The target is the serine-protein kinase RsbW from Alphaproteobacteria.

Target sequence: MVETFACSFRATELDARRGIVSVVDRLKNMGIPDTRVDEVQIALAEAVNNVVEHAYAETAAGDVLIRCNLHPDRLWVEIRDAGVPFPNAKLPDGNTVKVDADTPLEDLPEGGFGWFLIRELASDIQYQRNLDNNQLSLCFEIQLTSEPQQSS

Starting minibinder sequence: MKLLEKLKEIAKEEGISEEELEELAKKWASVFEKIKEKIVNVSIENKKAFIKIKKGGKIKIFKINLKTIYALGFLLEFLKELKKKQ

This is the structural model for those sequences.
């Protein structure tokens, strides 16, 4: 049985935090173990932060749409924005600068750790640039609990 | 200045209480278990963190901004794991 829900918010730091909490609370209520939900939350926060900081960097903030599709053994999280496409329509390779021991730390470009984390936490990552939007899809392997969802 | 004291200073400047920081660190626990053996080194300078990661025989260094609430939680969890290995 596939369960689906969606959440939309403005691409600002505050609205993103609230939107992510809403998604996380729903996932807990659907029976995903808390430890796995924490991992999804971290990956989702990094992905959404990329939208907030980069997709709309040169324009007024647009919207972010998150759609979750829960399957028996996996969760798909789709993140859409109407911002600028990723360079070359490809997922960033994290820090694209090859780093030797000789590179001064202060000269390193910022970024990339979020993508490293996402790649460690998700079993699959798909990026698609449509005509007017980005779609990032993250797949997480899950195992639903047989216990009632606990909320605090 | 030790990493922990630098972290607490940054958190205080961002309006994050020690209780909030500890709660964030708990969210990182499972993530950290998955990546901790890949972390070579972490240092903090000028409110930036430099995280050296070994993956596939290659070393990558990431520069991250510590003004984000999740980054501060990551660093606290990292420091806790460092104490366990001593």
């Amino acid at each position: 049985m596939v369960e689906t829900f969606a959440c939309s918010f403005r691409a600002t730091e505050l609205d993103a935090r609230r939107g992510i909490v809403s998604v996380v609370d729903r996932l807990k209520n659907m029976g995903i173990p808390d430890t796995r939900v924490d991992e999804v939350q971290i990956a989702l926060a990094e992905a959404v932060n990329n939208v907030v900081e980069h997709a709309y960097a040169e324009t007024a903030a647009g919207d972010v749409l998150i759609r979750c599709n829960l399957h028996p053994d996996r969760l798909w999280v789709e993140i859409r924005d109407a911002g600028v496409p990723f360079p070359n329509a490809k997922l960033p390779d994290g820090n694209t600068v090859k780093v030797d021991a000789d590179t001064p730390l202060e000269d390193l470009p910022e970024g990339g750790f979020g993508w490293f984390l996402i790649r460690e936490l998700a079993s699959d990552i798909q990026y698609q640039r449509n005509l007017d939007n980005n779609q990032l899809s993250l797949c997480f392997e899950i195992q639903l609990t047989s216990e009632p969802q606990q909320s605090s | 200045m030790k990493l922990l004291e630098k972290l607490k200073e940054i958190a205080k400047e961002e309006g994050i209480s020690e209780e909030e920081l500890e709660e964030l660190a708990k969210k990182w626990a499972s993530v950290f278990e998955k990546i901790k053996e890949k972390i070579v080194n972490v240092s903090i300078e000028n409110k930036k963190a430099f995280i050296k990661i070994k993956k596939g025989g290659k070393i990558k260094i990431f520069k991250i901004n510590l003004k984000t609430i999740y980054a501060l939680g990551f660093l606290l969890e990292f420091l806790k794991e460092l104490k366990k290995k001593q």

All structures here are computed, not measured, as is every verdict on whether a substitution strengthens, weakens or maintains binding.

## Design 1

What does I35S/F62Q do to the starting binder?

It brings a large predicted loss and is dropped. The binder's Ile35 originally rests against the target's Phe116 and Glu120, while its Phe62 meets target Asn95, Gly112, Phe113 and Phe116. The variant cannot be placed reliably on the target. Two polar replacements probably strip nonpolar cover from the phenylalanines, though their separate effects are unknown.

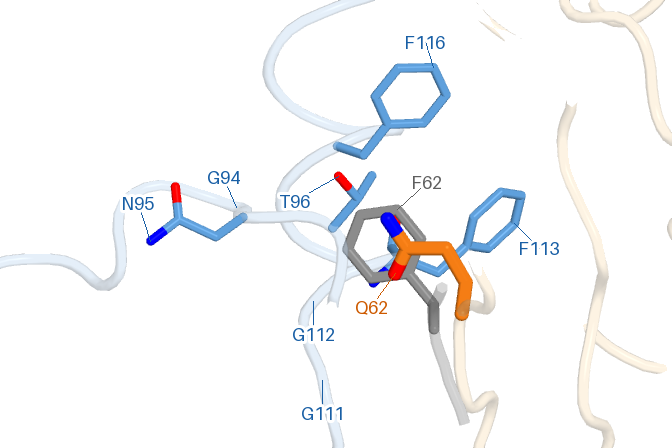
F62Q near target Asn95, Gly112, Phe113 and Phe116, with the old side chain gray, the new one orange and target residues blue. Throughout, dashed lines are the polar contacts of just the one model drawn; the text follows the consensus of the predictions, so the two can differ.

## Design 2

How does A49G/K60L compare with the start?

Predicted affinity rises, making this the running best. Binder position 49 has no steady target contact either way. Lys60 has none either, but leucine there reaches the target's loop at Asn95 and Val97, plausibly adding nonpolar packing. The binder's Ile53, Thr68 and Leu72 also come against target Phe113, while its Lys48 loses a salt bridge to target Glu110. Neither substitution can take sole credit.

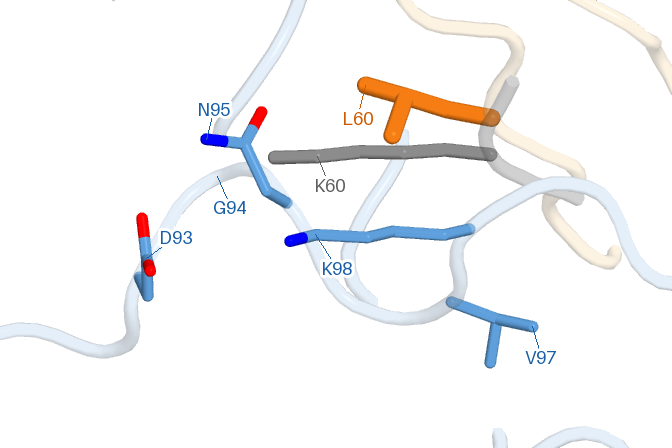
K60L beside target Asn95, Val97 and Lys98.

## Design 3

What happens when K58E/L66K is added?

Predicted affinity holds level, so the running best stays. The binder's Glu58 forms a salt bridge with target Lys98 where Lys58 had no steady contact, and position 66 remains off the interface. A charge pair on a loop may barely repay the cost of displacing water.

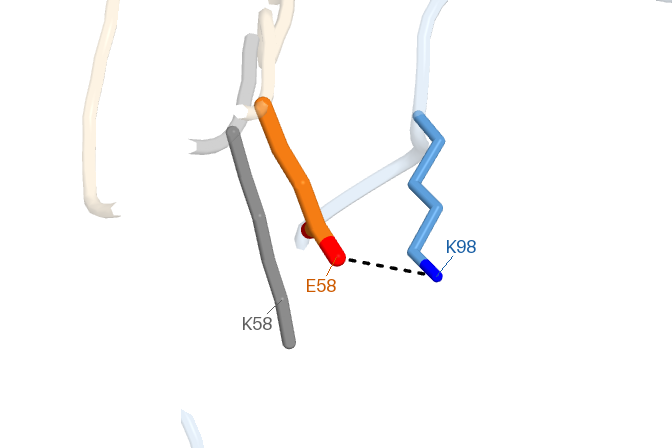
K58E with target Lys98.

## Design 4

Does K55N/G56N make a difference?

No appreciable change is predicted, and the pair is left behind. Asparagine at binder position 55 still lies against target Phe116 but gives up the lysine's salt bridge to target Glu120, which therefore seems dispensable. Neither residue at binder position 56 holds a target contact.

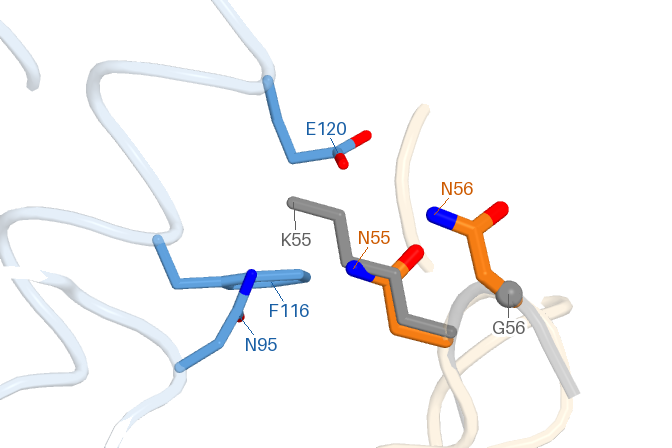
K55N/G56N near target Asn95, Phe116 and Glu120.

## Design 5

How does K34F/I61Q fare?

It is expected to hurt badly and is discarded. Phenylalanine at binder position 34 touches target Glu39 and Leu121 but forfeits the lysine's salt bridge with Glu39. The binder's Gln61 keeps the isoleucine's contact with target Leu108, reaches Val99 and makes a backbone hydrogen bond to Val97. The lost charge pair, or a polar amide among nonpolar neighbours, may outweigh these additions.

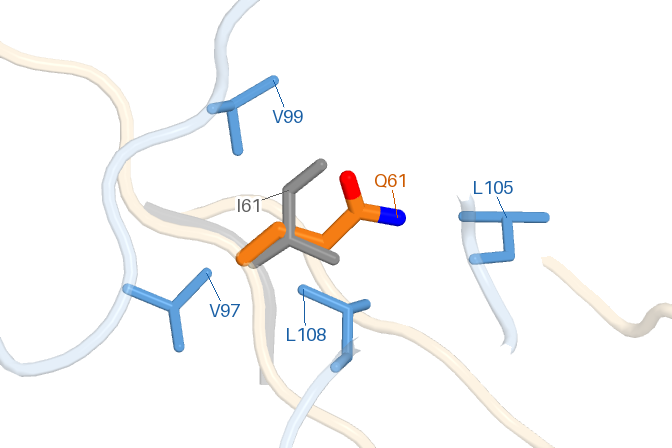
I61Q among target Val97, Val99, Leu105 and Leu108.

## Design 6

What comes of L4E/K27L?

Predicted binding is about the same, and the running best stands. Binder position 4 is off the interface. Leucine at 27 extends the lysine's contact with target Gln41 to Asp38 and Ile42, so this spot appears to accept a nonpolar side chain without rewarding it.

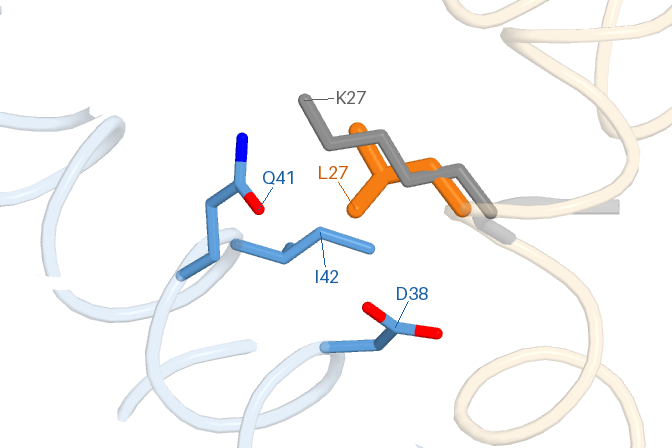
K27L against target Asp38, Gln41 and Ile42.

## Design 7

What if the substitutions are N41D/K55N?

The prediction is essentially unchanged, and neither is kept. Binder position 41 makes no steady target contact before or after. Its Asn55 only grazes target Phe116 and Glu120, again suggesting that the lysine's salt bridge matters little.

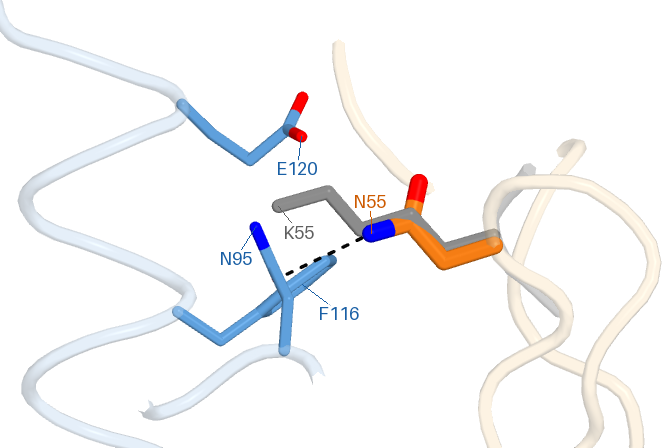
K55N near target Phe116 and Glu120.

## Design 8

And with K55N/I69L?

This is a predicted gain and becomes the running best, retaining A49G/K60L. The binder's Asn55 keeps the contact with target Phe116 without the salt bridge to Glu120. Position 69 has no steady target contact as either residue, and binder Lys67 now sits near the like-charged target Arg17. These contacts do not explain the gain. Since K55N was neutral with other partners, I69L may act through the binder's own packing, but it is never tested alone.

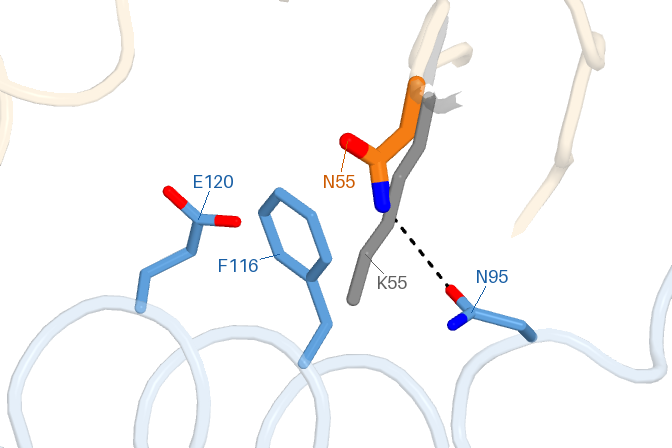
K55N with target Asn95, Phe116 and Glu120.

## Design 9

What is the effect of L60K/L72Y?

Predicted affinity falls, so both leucines stay. The binder's Leu60 lightly brushes target residues Asn95 and Val97 through Val99, whereas lysine brushes only Asn95. Tyrosine at binder position 72 loses the leucine's contact with target Phe113, and binder Asn55 leaves target Phe116. Thinner cover over these aromatic rings is a plausible cause.

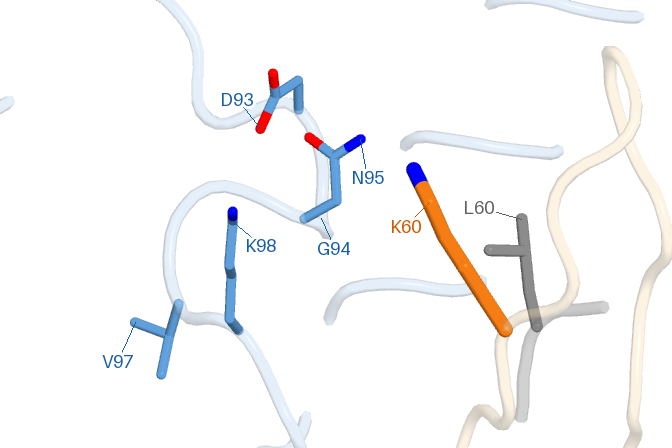
L60K beside target Asn95, Val97 and Lys98.

## Design 10

Where does N46F/F62Y lead?

It leads to a large predicted loss and is set aside. In the running best, binder Asn46 just skims target Glu106, and binder Phe62 lies against target Gly112, Phe113 and Phe116. The variant yields no trustworthy bound arrangement, so contacts cannot show which substitution is responsible.

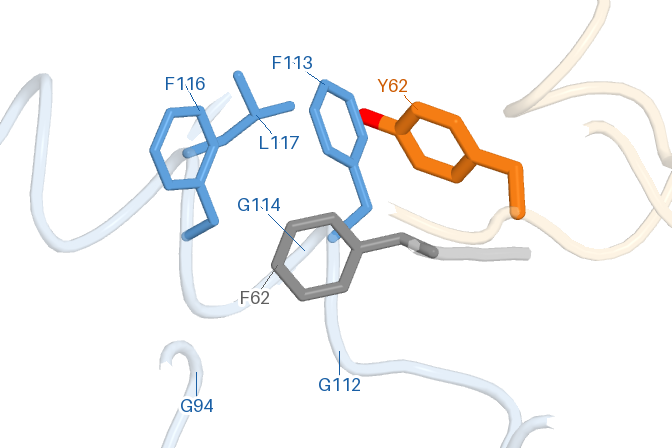
F62Y, laid onto the earlier design's pose, near target Gly112, Phe113 and Phe116.

## Design 11

How does K34Q/I51M perform?

The pair is expected to hurt and is not adopted. Glutamine at binder position 34 replaces the salt bridge to target Glu39 with a hydrogen bond, while Met51 touches target Phe113 as isoleucine did. Both replacements of Lys34 accompany predicted losses, suggesting that its charge is useful despite nearby target Arg36, though neither is isolated.

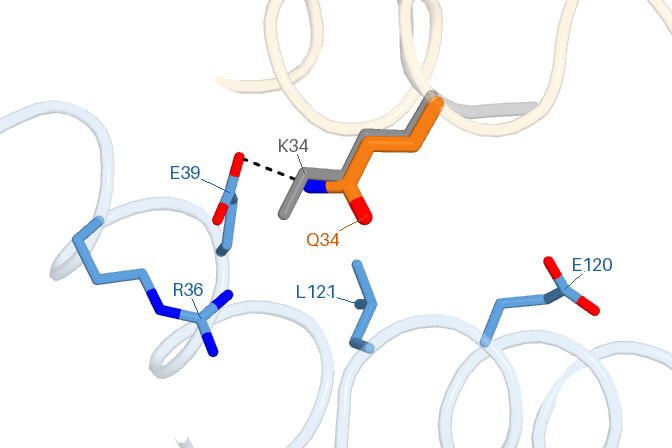
K34Q near target Arg36 and Glu39.

## Design 12

What about E45D/F62Y?

Predicted affinity is steady, leaving the running best in place. The binder's Tyr62 preserves the ring's contacts with target Gly112, Phe113 and Phe116 and adds a hydrogen bond to the target's Gly94 backbone. Binder Asp45 presses closer to target Leu105 than glutamate did, but approaches the like-charged Glu106. Tyrosine is tolerated here, which points toward N46F as the likelier problem in design 10.

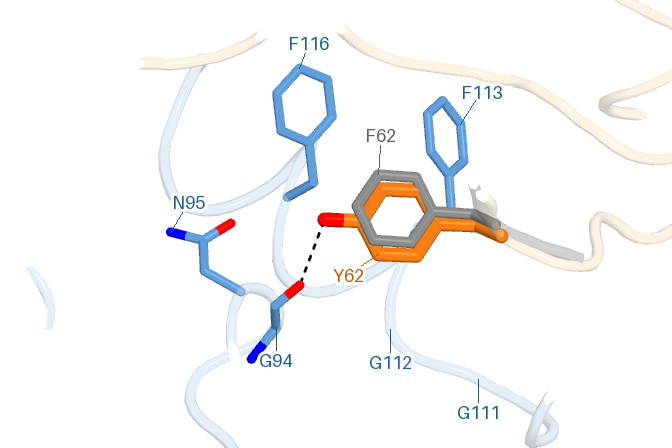
F62Y with target Gly94, Gly112, Phe113 and Phe116.

## Design 13

Does I61L/K63L shift the prediction?

Hardly at all, and it is not carried forward. The binder's Leu61 keeps target Leu108 but loses Leu105. Its Leu63 merely rests against target Glu110, surrendering the lysine's salt bridge there and its hydrogen bonds to the backbone of target Glu106 and Leu108. Those exposed polar links may contribute less than their geometry suggests.

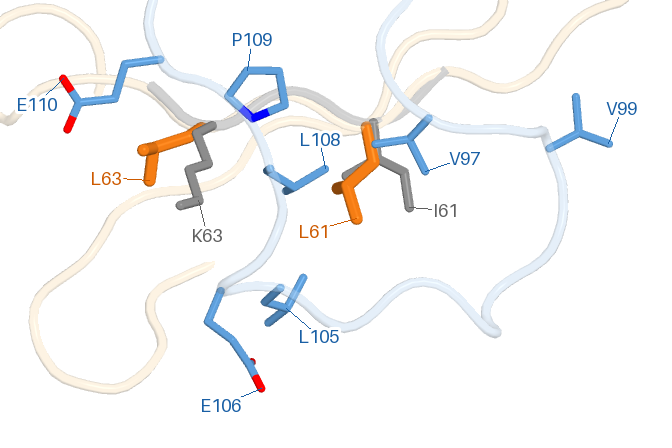
I61L/K63L near target Leu105, Glu106, Leu108 and Glu110.

## Design 14

What follows from K27I/V31M?

A predicted loss follows, and the running best remains. Isoleucine at binder position 27 touches target Gln41 and Ile42 but lacks the lysine's salt bridge to Asp38 and hydrogen bond to Gln41. Binder Met31 keeps the valine's contacts with target Ile42 and Leu121, leaves Glu39 and reaches Leu117 and Glu120, while binder Ile35 and Lys38 stop packing against Glu120. With leucine tolerated at 27, crowding by the longer methionine is a reasonable suspect.

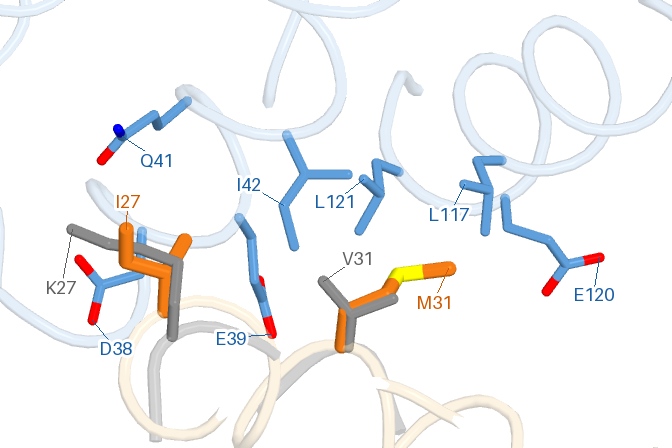
K27I/V31M among target Asp38, Gln41, Ile42, Leu117 and Leu121.

## Design 15

How does the binder take S30H/V31R?

Predicted affinity falls sharply, and both are rejected. Histidine at binder position 30 loses the serine's hydrogen bond to target Glu39. Of the valine's partners, target Glu39, Ile42 and Leu121, binder Arg31 keeps only Ile42, and binder Trp28 slips off that residue. Bulky polar side chains probably prevent the helix from seating closely.

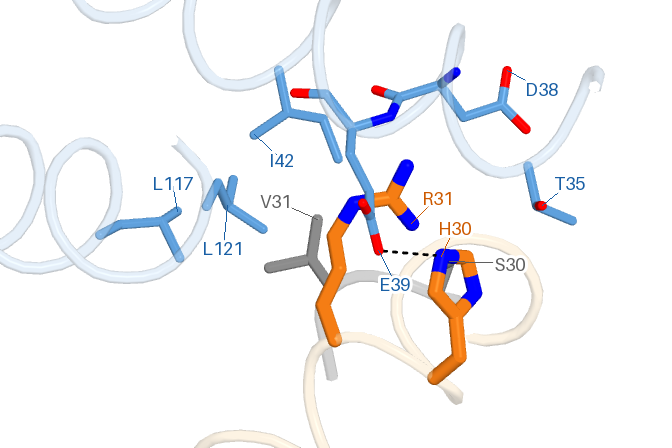
S30H/V31R near target Glu39, Ile42 and Leu121.

## Design 16

What results from L60W/F62V?

The result is a predicted loss, so the running best is retained. Binder Trp60 lies along the target's loop from Asn95 to Lys98 more fully than leucine and hydrogen bonds to Asn95. Binder Val62, however, keeps only target Phe113, abandoning Gly112 and Phe116. Extra loop contact apparently cannot make up for the missing ring.

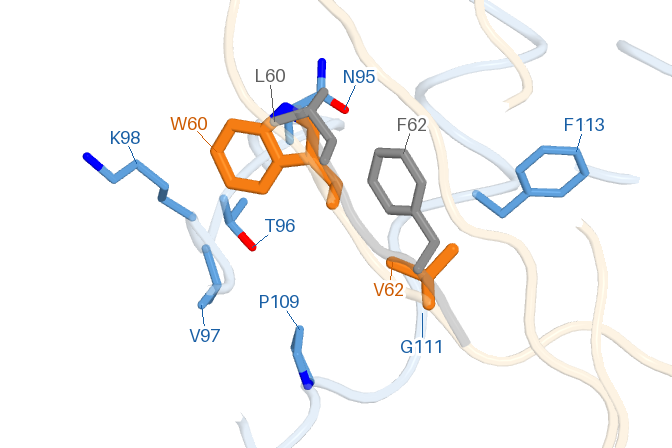
L60W/F62V near target Asn95, Val97, Lys98 and Phe113.

## Design 17

How does F50Y/I64T compare?

Predicted binding weakens, and the pair is not kept. Binder Tyr50 meets target Leu105 and Leu108 just as phenylalanine did, but binder Thr64 scarcely reaches target Phe113, which isoleucine packed against. Less nonpolar cover there is a likely reason, although the tyrosine's hydroxyl could also carry a cost.

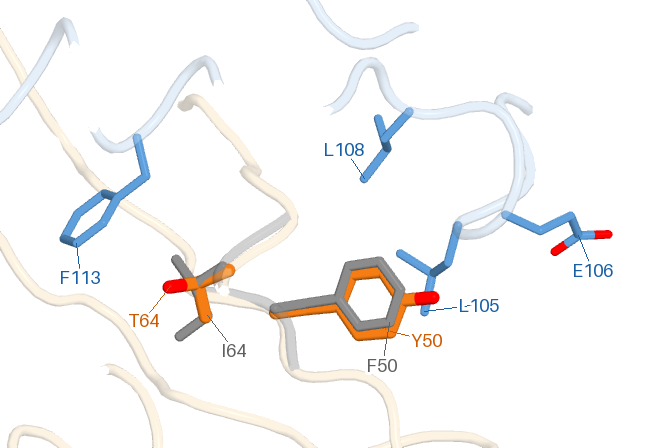
F50Y/I64T with target Leu105, Leu108 and Phe113.

## The overall best

Design 8, carrying A49G/K55N/K60L/I69L, is the best overall, with a large predicted gain over the start and a confidently modelled interface.

Its sequence is: MKLLEKLKEIAKEEGISEEELEELAKKWASVFEKIKEKIVNVSIENKKGFIKIKNGGKILIFKINLKTLYALGFLLEFLKELKKKQ

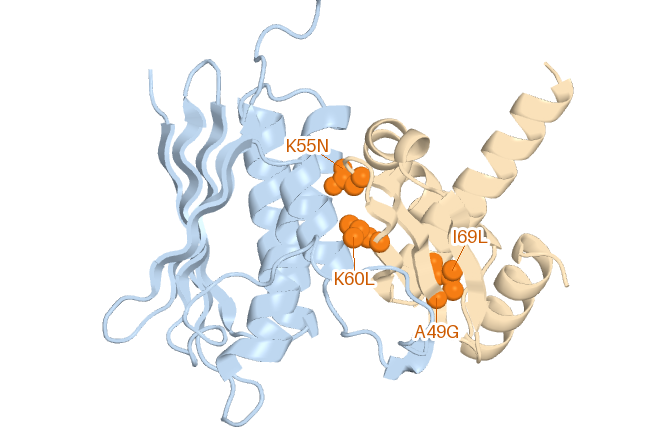
The final complex, with the target pale blue, the binder pale orange and side chains that differ from the start as orange spheres.

## What does this target want from a binder?

The predictions favor nonpolar cover over the target's Phe113 and Phe116. The binder supplies an aromatic ring at 62, phenylalanine or tyrosine, supported by Ile51, Ile53, Ile64 and Leu72. Beside these, its Phe50 and an aliphatic residue at 61 meet the target's Leu105/Leu108 patch, and leucine at 60 lightly contacts the neighbouring loop.

On the binder's second helix, Trp28 and a compact Val31 cover target Ile42, Leu117 and Leu121. The predictions favor a small hydrogen-bonding residue at 30 and a positive charge at 34, both facing target Glu39. The lysines at 27, 55 and 63 appear replaceable, and an added salt bridge from 58 brings no predicted benefit.

Since substitutions came in pairs, the cautions are inferences. The predictions argue against bulk at 30 and 31, removing the charge at 34, losing the ring at 62, phenylalanine at 46, and more polar side chains at 35, 61, 64 or 72.